User: The target is the DUF86 domain-containing protein from Candidatus Daviesbacteria.
Target sequence: MALEKNLLFKLLDYLENLISQVESKEVTLNKLEEGMDFMFAVERRMQLMIETTINIAEHIVAGLNLAHPETAKDVFLVLGKEGIITQELAQKLANAAGFRNILVHDYLDVDLKIVAEASTTGLDDLRQFATCIRQFIEKQHN
Starting minibinder sequence: MEGLSKAERKRILDPKLKIWRAEHKFFAARAETTDKRRRKAFREQSKLDAGDERVPAVMAEIAELQAQLNGAQYGALEFKSLIRKALAELRK

Predicted structure:
């Protein structure tokens, strides 16, 4: 078992900082509708948060020498199967990975209600992930 | 764009939209390709024992592909934002 603990802690710090930045923006549907620069800033941070979460999960799967799945969303289901995160959290994060692709590819219409939810109530899932992963890493021998 | 007619705004923005839609498509495609390469590198790493001499090179490749992915995703979002702004100006 060969977890890159220093890298993982740096990625977790980065993720938690991104979460704090989005929280501080106090996102609302009205702000997203009225300010396209504000919408870009929120979408960029959402993309970074989701990408960083996937990257952490992939590094863990690779470091544990587990079977690597074909899709980014399935990496969280592997963590759920291994008991590193709950199966419920794994499914919520797999759904978030799907949303990353929507953010990058759908340039005409992202449903701004979904963006608002993901950048407010959706942050709790990412925070729970970071907590679970810190606890997992701290219990591992390197 | 204040003070311009709808026809004048269209004359200015239509050529930019053509370019920006092409750039968005390019960066979105680059992100997709880079992500596939990055995940292939992770699958390779998953097969290597911790002491394998290839691990540092595979880790470096993953880091480079992650940086390229982040840049492509940023480019896609940036042109998406420009397209949205232009479409909003055309609706005025």
């Amino acid at each position: 078992m060969a977890l890159e603990k220093n890298l993982l802690f740096k990625l977790l710090d980065y993720l938690e900082n991104l979460i704090s930045q989005v929280e501080s923006k106090e996102v609302t549907l009205n702000k997203l509708e009225e300010g396209m620069d504000f919408m870009f800033a929120v979408e960029r941070r959402m993309q970074l948060m989701i990408e960083t979460t996937i990257n952490i999960a992939e590094h863990i799967v690779a470091g544990l020498n587990l079977a690597h799945p074909e899709t980014a969303k399935d990496v969280f289901l592997v963590l759920g199967k291994e008991g590193i995160i709950t199966q419920e959290l794994a499914q919520k994060l797999a759904n978030a990975a799907g949303f990353r692709n929507i953010l990058v590819h759908d340039y005409l219409d992202v449903d701004l209600k979904i963006v608002a939810e993901a950048s407010t109530t959706g942050l709790d899932d990412l925070r729970q992930f970071a907590t679970c992963i810190r606890q997992f890493i701290e219990k591992q021998h390197n | 764009m204040e003070g311009l007619s709808k026809a004048e705004r269209k004359r200015i923005l239509d050529p930019k939209l053509k370019i920006w839609r092409a750039e968005h498509k390019f960066f979105a495609a680059r992100a997709e390709t880079t992500d596939k390469r990055r995940r292939k590198a992770f699958r390779e790493q998953s097969k290597l024992d911790a002491g394998d001499e290839r691990v540092p090179a595979v880790m470096a490749e993953i880091a480079e592909l992650q940086a390229q992915l982040n840049g492509a995703q940023y480019g896609a979002l940036e042109f998406k934002s420009l397209i949205r702004k232009a479409l909003a100006e055309l609706r005025k």
Both the structures and the binding outcomes discussed here are computed from models of the two proteins together; none of them is a measurement. Round one is R38L, in the binder's first helix, with the starting design as the reference. In terms of binding, is the variant an improvement or a regression?

Model: A regression, and a large one by prediction. In the reference, the binder's R38 forms salt bridges with E51 and E58 on the target's helices, though it also sits near R100, a like charge. With L38 the model no longer settles on a trustworthy placement, so there are no new contacts to read. The likely reason is that leucine has no charge to offer two acidic residues. The starting design remains the reference.

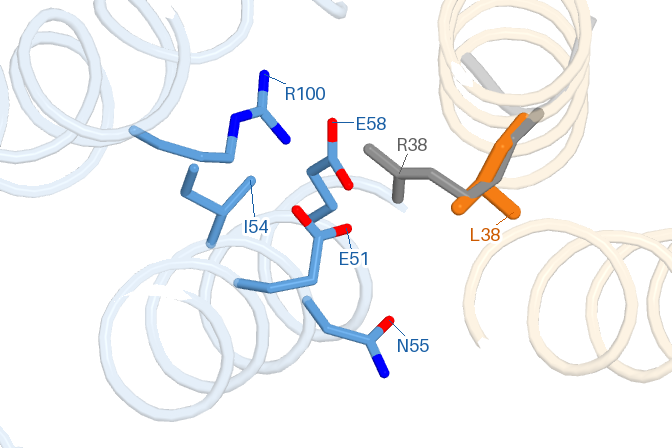
R38L, laid onto the earlier design's pose, with the old side chain in gray, the new one in orange and target residues E51, I54, N55, E58 and R100 in blue. These views use one predicted model apiece and draw its polar contacts as dashes; only those that persist from model to model count as bonds in the text.

User: Next is L69Y, in the binder's second helix, on the same reference. Describe its binding consequence.

Model: Decline, with a large predicted drop. L69 rests against the target's E51 in the reference. Once tyrosine replaces it, the complex has no reliable modeled arrangement. Tyrosine is much bulkier than leucine, so crowding at this spot is a reasonable inference, though without a dependable pose it can't be confirmed. L69 stays.

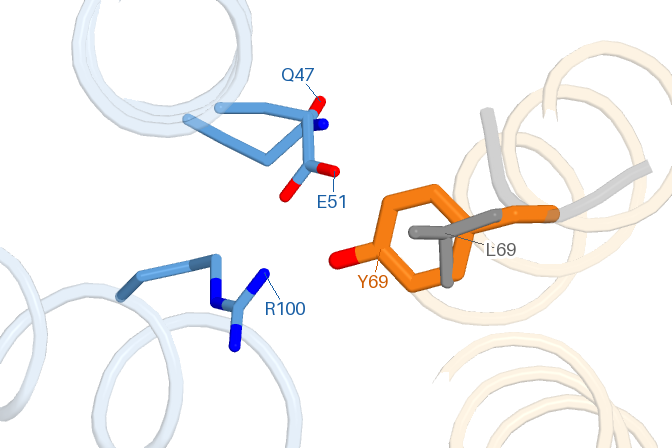
L69Y, laid onto the earlier design's pose, with target residues Q47, E51 and R100.

User: The next round is L48I, in the loop that follows the first helix. Does binding survive the substitution intact?

Model: No, it weakens greatly in the predictions. L48's own backbone hydrogen-bonds to the target's N65 in the reference. In the variant that bond is gone and I48 makes only marginal contact with N65, while the binder's R39 ends up near R100, positive facing positive. Leucine and isoleucine are alike in size and greasiness, so the contacts show what is lost but not why this swap should cost so much. The reference is unchanged.

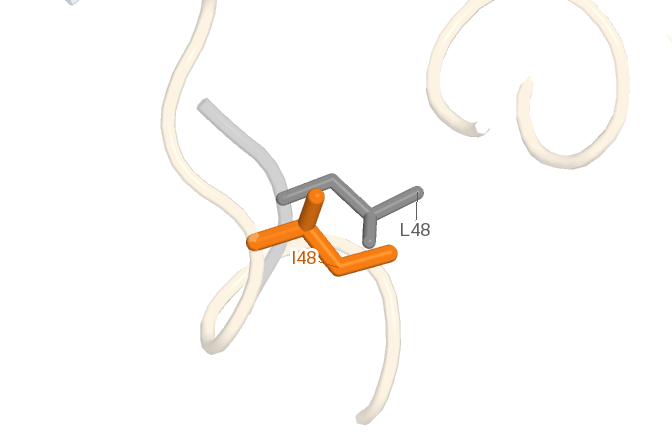
L48I in close-up, with no target residue close enough to be drawn.

User: Now F42L, back in the first helix. If we make it, do we lose affinity?

Model: Yes, predicted affinity falls a long way. F42 sits against E58, H59 and H68 of the target, two of them histidines. With leucine there, the model offers no placement it can stand behind. Leucine is smaller and lacks the aromatic ring, which probably leaves this patch poorly filled. F42 is kept.

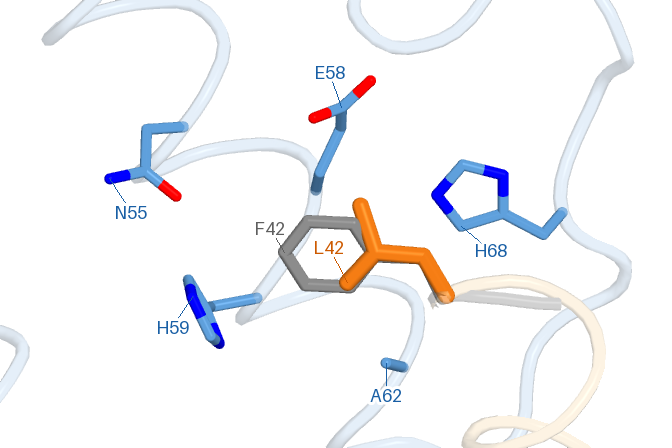
F42L in close-up, with target residues N55, E58, H59, A62 and H68.

User: Then Q66D, early in the second helix, still on the starting design. Is the variant worth pursuing for binding?

Model: Not for binding; it is predicted to be about level with the reference. Q66 hydrogen-bonds to the target's E51. D66 bonds to N55 instead, and the binder's N70 picks up a hydrogen bond to R44. An acidic side chain is a poor partner for E51, so the change of partner makes sense, and one polar contact seems to stand in for another. With no gain, the substitution isn't carried forward.

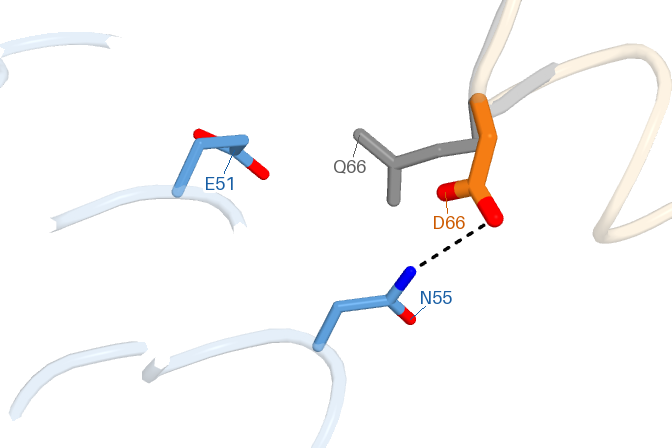
Q66D in close-up, with target residues E51 and N55.

User: The next substitution is K85H, near the end of the second helix. Does the variant bind more tightly or more loosely than the reference?

Model: Much more loosely, according to the predictions. K85 touches the target's M36 and forms a salt bridge with D37. H85 keeps M36 but loses the salt bridge, plausibly because histidine is mostly uncharged at neutral pH. Contacts at a distance go too: the binder's Q45 leaves A62, and S46 loses its hydrogen bonds to N65 and to the backbone of L66. A new contact between L77 and L103 doesn't make up for this. The reference keeps K85.

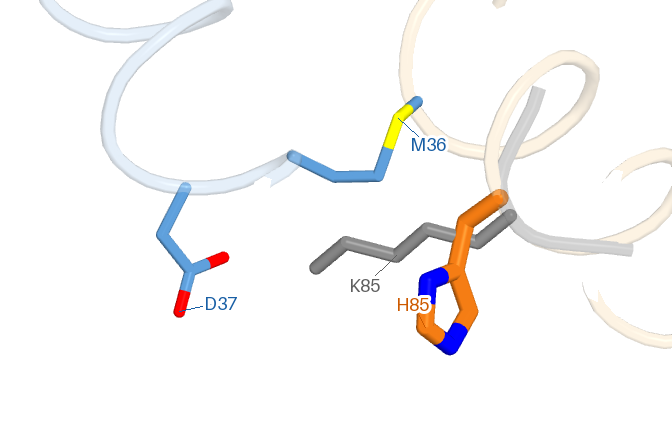
K85H in close-up, with target residues M36 and D37.

User: Back to position 42 with F42I, on the same reference. In terms of binding, is it an improvement or a regression?

Model: A regression, again predicted to be large. The contacts at stake are F42's with E58, H59 and H68, and with isoleucine the complex once more lacks a confident arrangement. Isoleucine and leucine are both smaller than phenylalanine and neither is aromatic, so the two results together suggest that greasiness alone isn't enough here. Phenylalanine stays.

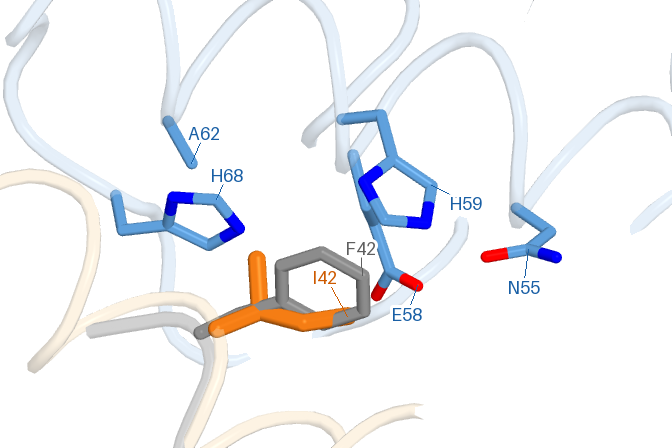
F42I, laid onto the earlier design's pose, with target residues N55, E58, H59, A62 and H68.

User: Next, R84E in the second helix. What is the binding consequence?

Model: Decline, and a steep one in the predictions. R84 lies against the target's M39 and forms a salt bridge with E43. Glutamate reverses the charge, so E84 would probably repel E43 rather than attract it. The model finds no dependable pose for the variant, and R84 remains in the reference.

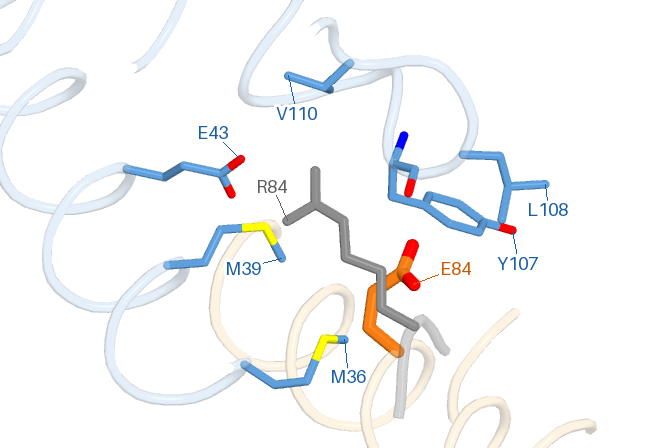
R84E in close-up, with target residues M36, M39, E43, Y107, L108 and V110.

User: Now H24R, in the first helix. Does binding survive it intact?

Model: No, it is predicted to weaken severely. The side chain of H24 hydrogen-bonds to the backbone of V104 on the target and packs against H105 and Y107. With arginine, that arrangement can't be modeled with any confidence. Arginine is longer and carries a full positive charge, so it may simply not fit where the histidine does. H24 is retained.

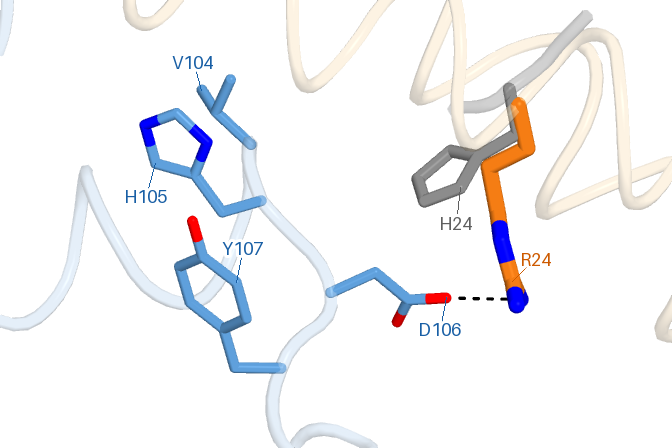
H24R in close-up, with target residues V104, H105, D106 and Y107.

User: Position 84 comes up again with R84N, on the unchanged starting design. If we make it, do we lose affinity?

Model: Yes, predicted affinity falls, though less drastically than with R84E. Here there is a pose to read: N84 only grazes M36 and M39, and the salt bridge with E43 is missing. Asparagine is shorter and neutral, so it cannot replace that charge pairing. Losing the positive charge appears costly, and reversing it appears costlier. The reference still carries R84.

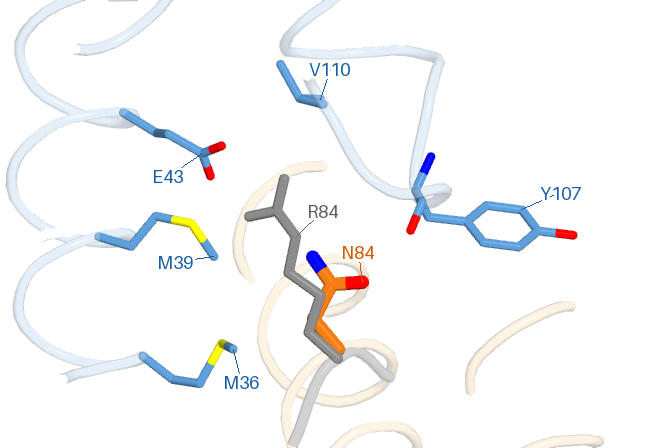
R84N in close-up, with target residues M36, M39, E43, Y107 and V110.

User: The next round is M59I, near the start of the second helix. Is the variant worth pursuing for binding?

Model: Not for binding; the prediction is roughly unchanged. M59 packs against the target's E4, in a loop near the start of its chain, and I59 does the same. Both side chains are nonpolar and similar in bulk, which fits the flat result. The reference stays as it was.

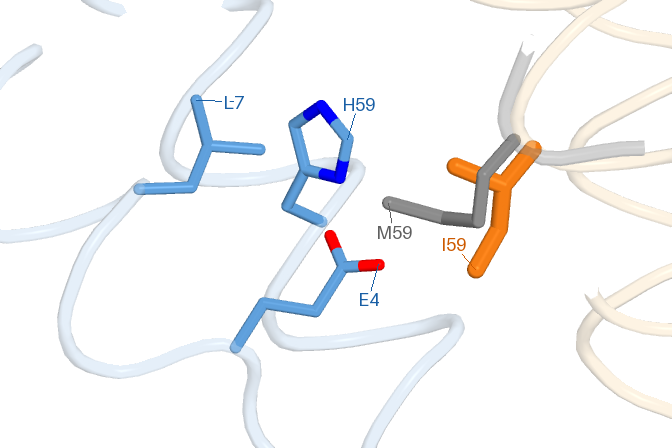
M59I in close-up, with target residues E4, L7 and H59.

User: Then R39M, in the first helix. Does this variant bind more tightly or more loosely than the reference?

Model: More tightly, by prediction. R39 hydrogen-bonds through its side chain to the backbone of E70 and packs on T71 and A72. M39 gives up that hydrogen bond but packs on E58, H68, E70, T71 and A72, a wider stretch of the target. An uncharged, flexible, nonpolar side chain seems to suit this surface better than a charged one. R39M is carried forward, so the starting design with M39 becomes the reference.

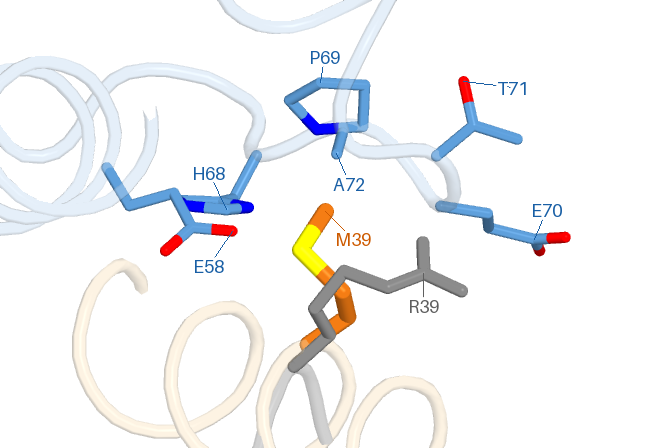
R39M in close-up, with target residues E58, H68, P69, E70, T71 and A72.

User: On that new reference, take E78M in the second helix. In terms of binding, is it an improvement or a regression?

Model: Neither; it is predicted to perform about on par. E78 has no lasting contact with the target, and M78 does little more than brush F40. A side chain at the margin of the interface has little to lose or gain, which probably explains the result. E78 stays in the reference.

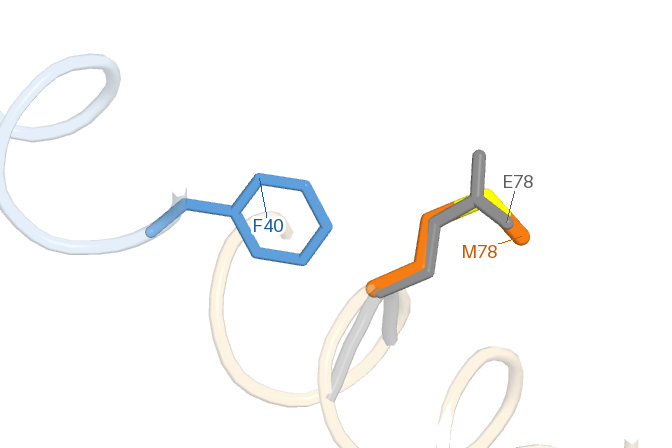
E78M in close-up, with target residue F40.

User: Position 85 returns with K85L, now alongside M39. Describe the binding consequence.

Model: Decline, a plain one in the predictions. L85 still packs on the target's M36, but the salt bridge from K85 to D37 is gone. As with K85H, the binder's S46 also loses its hydrogen bonds to N65 and to the backbone of L66, and here its contact with A62 as well. M59 gains a contact with M1. Both replacements lack lysine's full positive charge, so D37 probably favors a basic partner. The reference keeps K85.

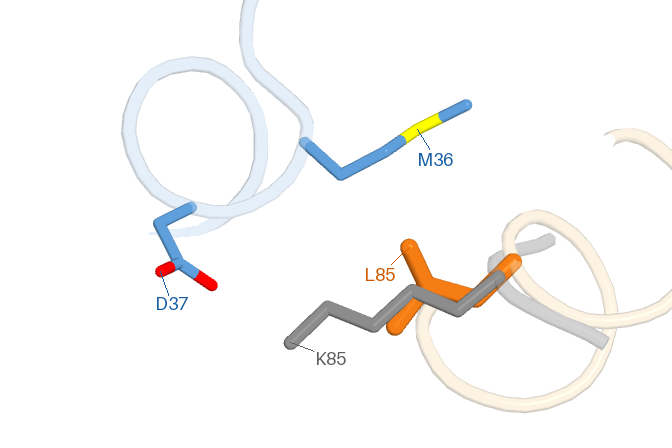
K85L in close-up, with target residues M36 and D37.

User: Next is S81N, in the second helix, on the reference with M39. Does binding survive the substitution intact?

Model: Yes, and it is predicted to improve. S81 packs on the target's F40, and so does N81. Asparagine is larger and still polar, but the listed contacts are the same before and after, so they don't explain the gain. S81N is carried forward, and the reference now holds both M39 and N81.

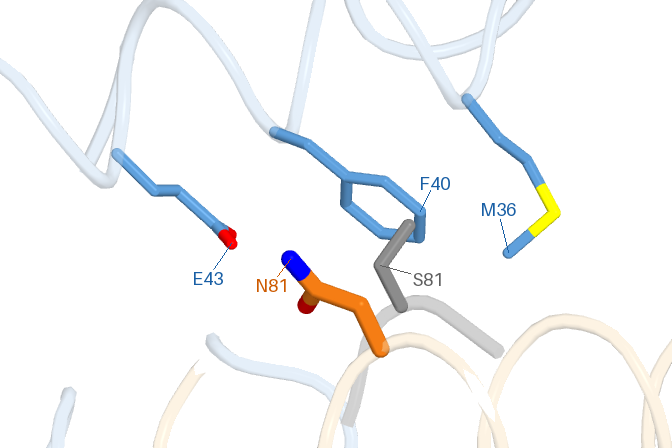
S81N in close-up, with target residues M36, F40 and E43.

User: With both of those in place, the next substitution is Y74G, in the second helix. If we make it, do we lose affinity?

Model: No, predicted affinity is about the same. Y74 packs on the target's R44, and G74, having no side chain, hardly reaches it. Elsewhere the binder's A50 gains a contact with A2 while M39 loses one with A72. The tyrosine's contact therefore seems to contribute little to the prediction. Y74 stays, since nothing is gained.

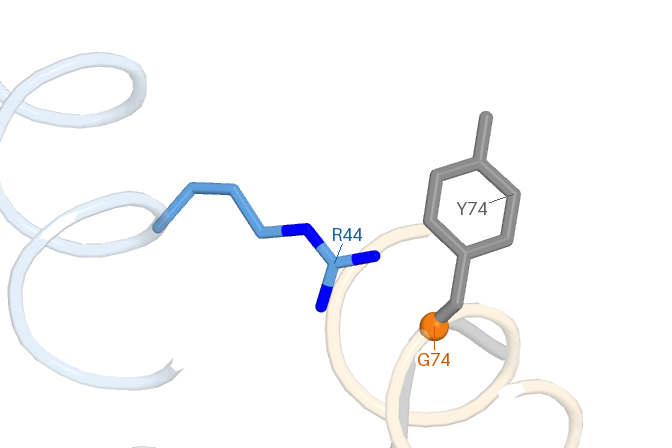
Y74G in close-up, with target residue R44.

User: Now M39R, which puts arginine back at position 39 while keeping N81. Is the variant worth pursuing for binding?

Model: No, it is predicted to bind worse. R39 regains the hydrogen bond to the backbone of E70 and still packs on T71 and A72, but the methionine's contacts with E58 and H68 disappear. Some contacts shift elsewhere: K80 gains a salt bridge with E43, while R84 and K85 both come off F40. This mirrors the R39M round, and again suggests that nonpolar packing is worth more here than the arginine's hydrogen bond. M39 remains in the reference.

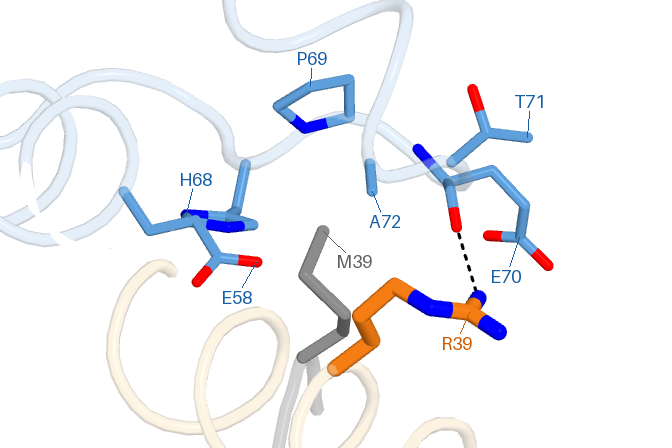
M39R in close-up, with target residues E58, H68, P69, E70, T71 and A72.

User: The next round is R43E, in the first helix. Does it bind more tightly or more loosely than the reference?

Model: More loosely, in the predictions. R43 packs on the target's H68 and E70, whereas E43 has only a faint contact with H68 and none with E70. Two negative charges would tend to repel, which probably explains the lost contact with E70. L69, Y74 and L77 of the binder gain contacts, but R84 and K85 lose theirs with F40. The reference keeps R43.

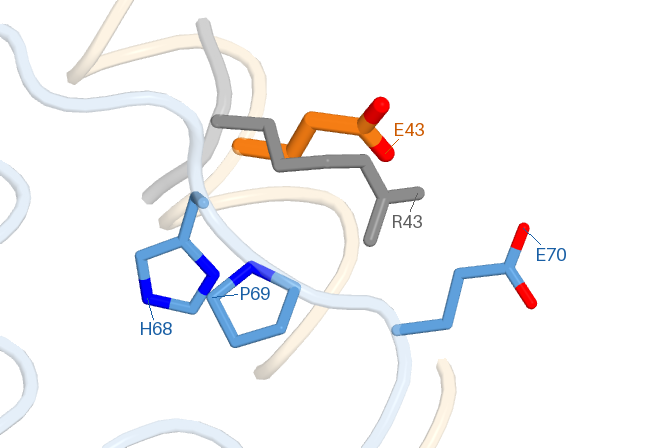
R43E in close-up, with target residues H68, P69 and E70.

User: F42L comes up once more, this time with M39 and N81 present. In terms of binding, is it an improvement or a regression?

Model: A regression, with a large predicted loss, as on the starting design. F42 still packs on E58, H59 and H68 in the reference, and leucine again leaves the model without a credible pose. The two earlier gains don't make the smaller, non-aromatic side chain tolerable. F42 is kept.

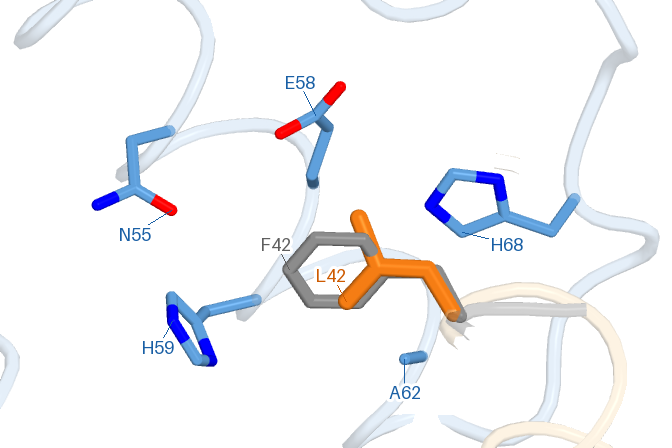
F42L, laid onto the earlier design's pose, with target residues N55, E58, H59, A62 and H68.

User: Which design is the overall best, then?

Model: The one with R39M and S81N, which is predicted to bind far better than the starting design.
Best design sequence: MEGLSKAERKRILDPKLKIWRAEHKFFAARAETTDKRRMKAFREQSKLDAGDERVPAVMAEIAELQAQLNGAQYGALEFKNLIRKALAELRK

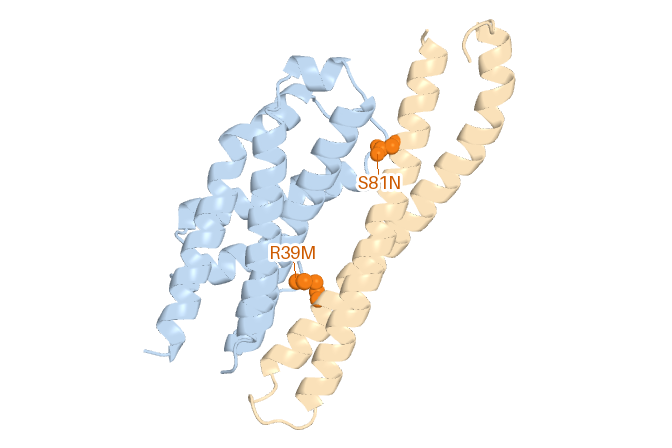
The whole final complex, with the target in pale blue, the binder in pale orange, and the side chains that differ from the start as orange spheres.

User: What does this target want from a binder?

Model: The predictions favor basic side chains facing the target's acidic helix residues. R38 pairs with E51 and E58, R84 with E43, and K85 with D37. Every neutral replacement tried at these positions is predicted to bind worse, as is the acidic one at 84. Position 43, beside E70, also does better with arginine than with glutamate, though no neutral residue is tested there.

Between those charges, the binder needs well-fitted packing. Position 42 calls for phenylalanine against E58, H59 and H68; leucine and isoleucine both fail, and other aromatics are untested. Position 39 favors methionine over arginine, a preference seen in both directions. Histidine suits position 24 better than arginine, and leucine suits position 69 better than tyrosine. At position 48 leucine beats isoleucine, and at 81 asparagine beats serine, but the contacts explain neither preference.

Positions 59, 66, 74 and 78 look forgiving, at least toward the single substitution tried at each, so they may be places to adjust other properties. What to avoid is removing the positive charges opposite D37, E43, E51 and E58, placing acids near E43 or E70, and shrinking the aromatic side chain at position 42.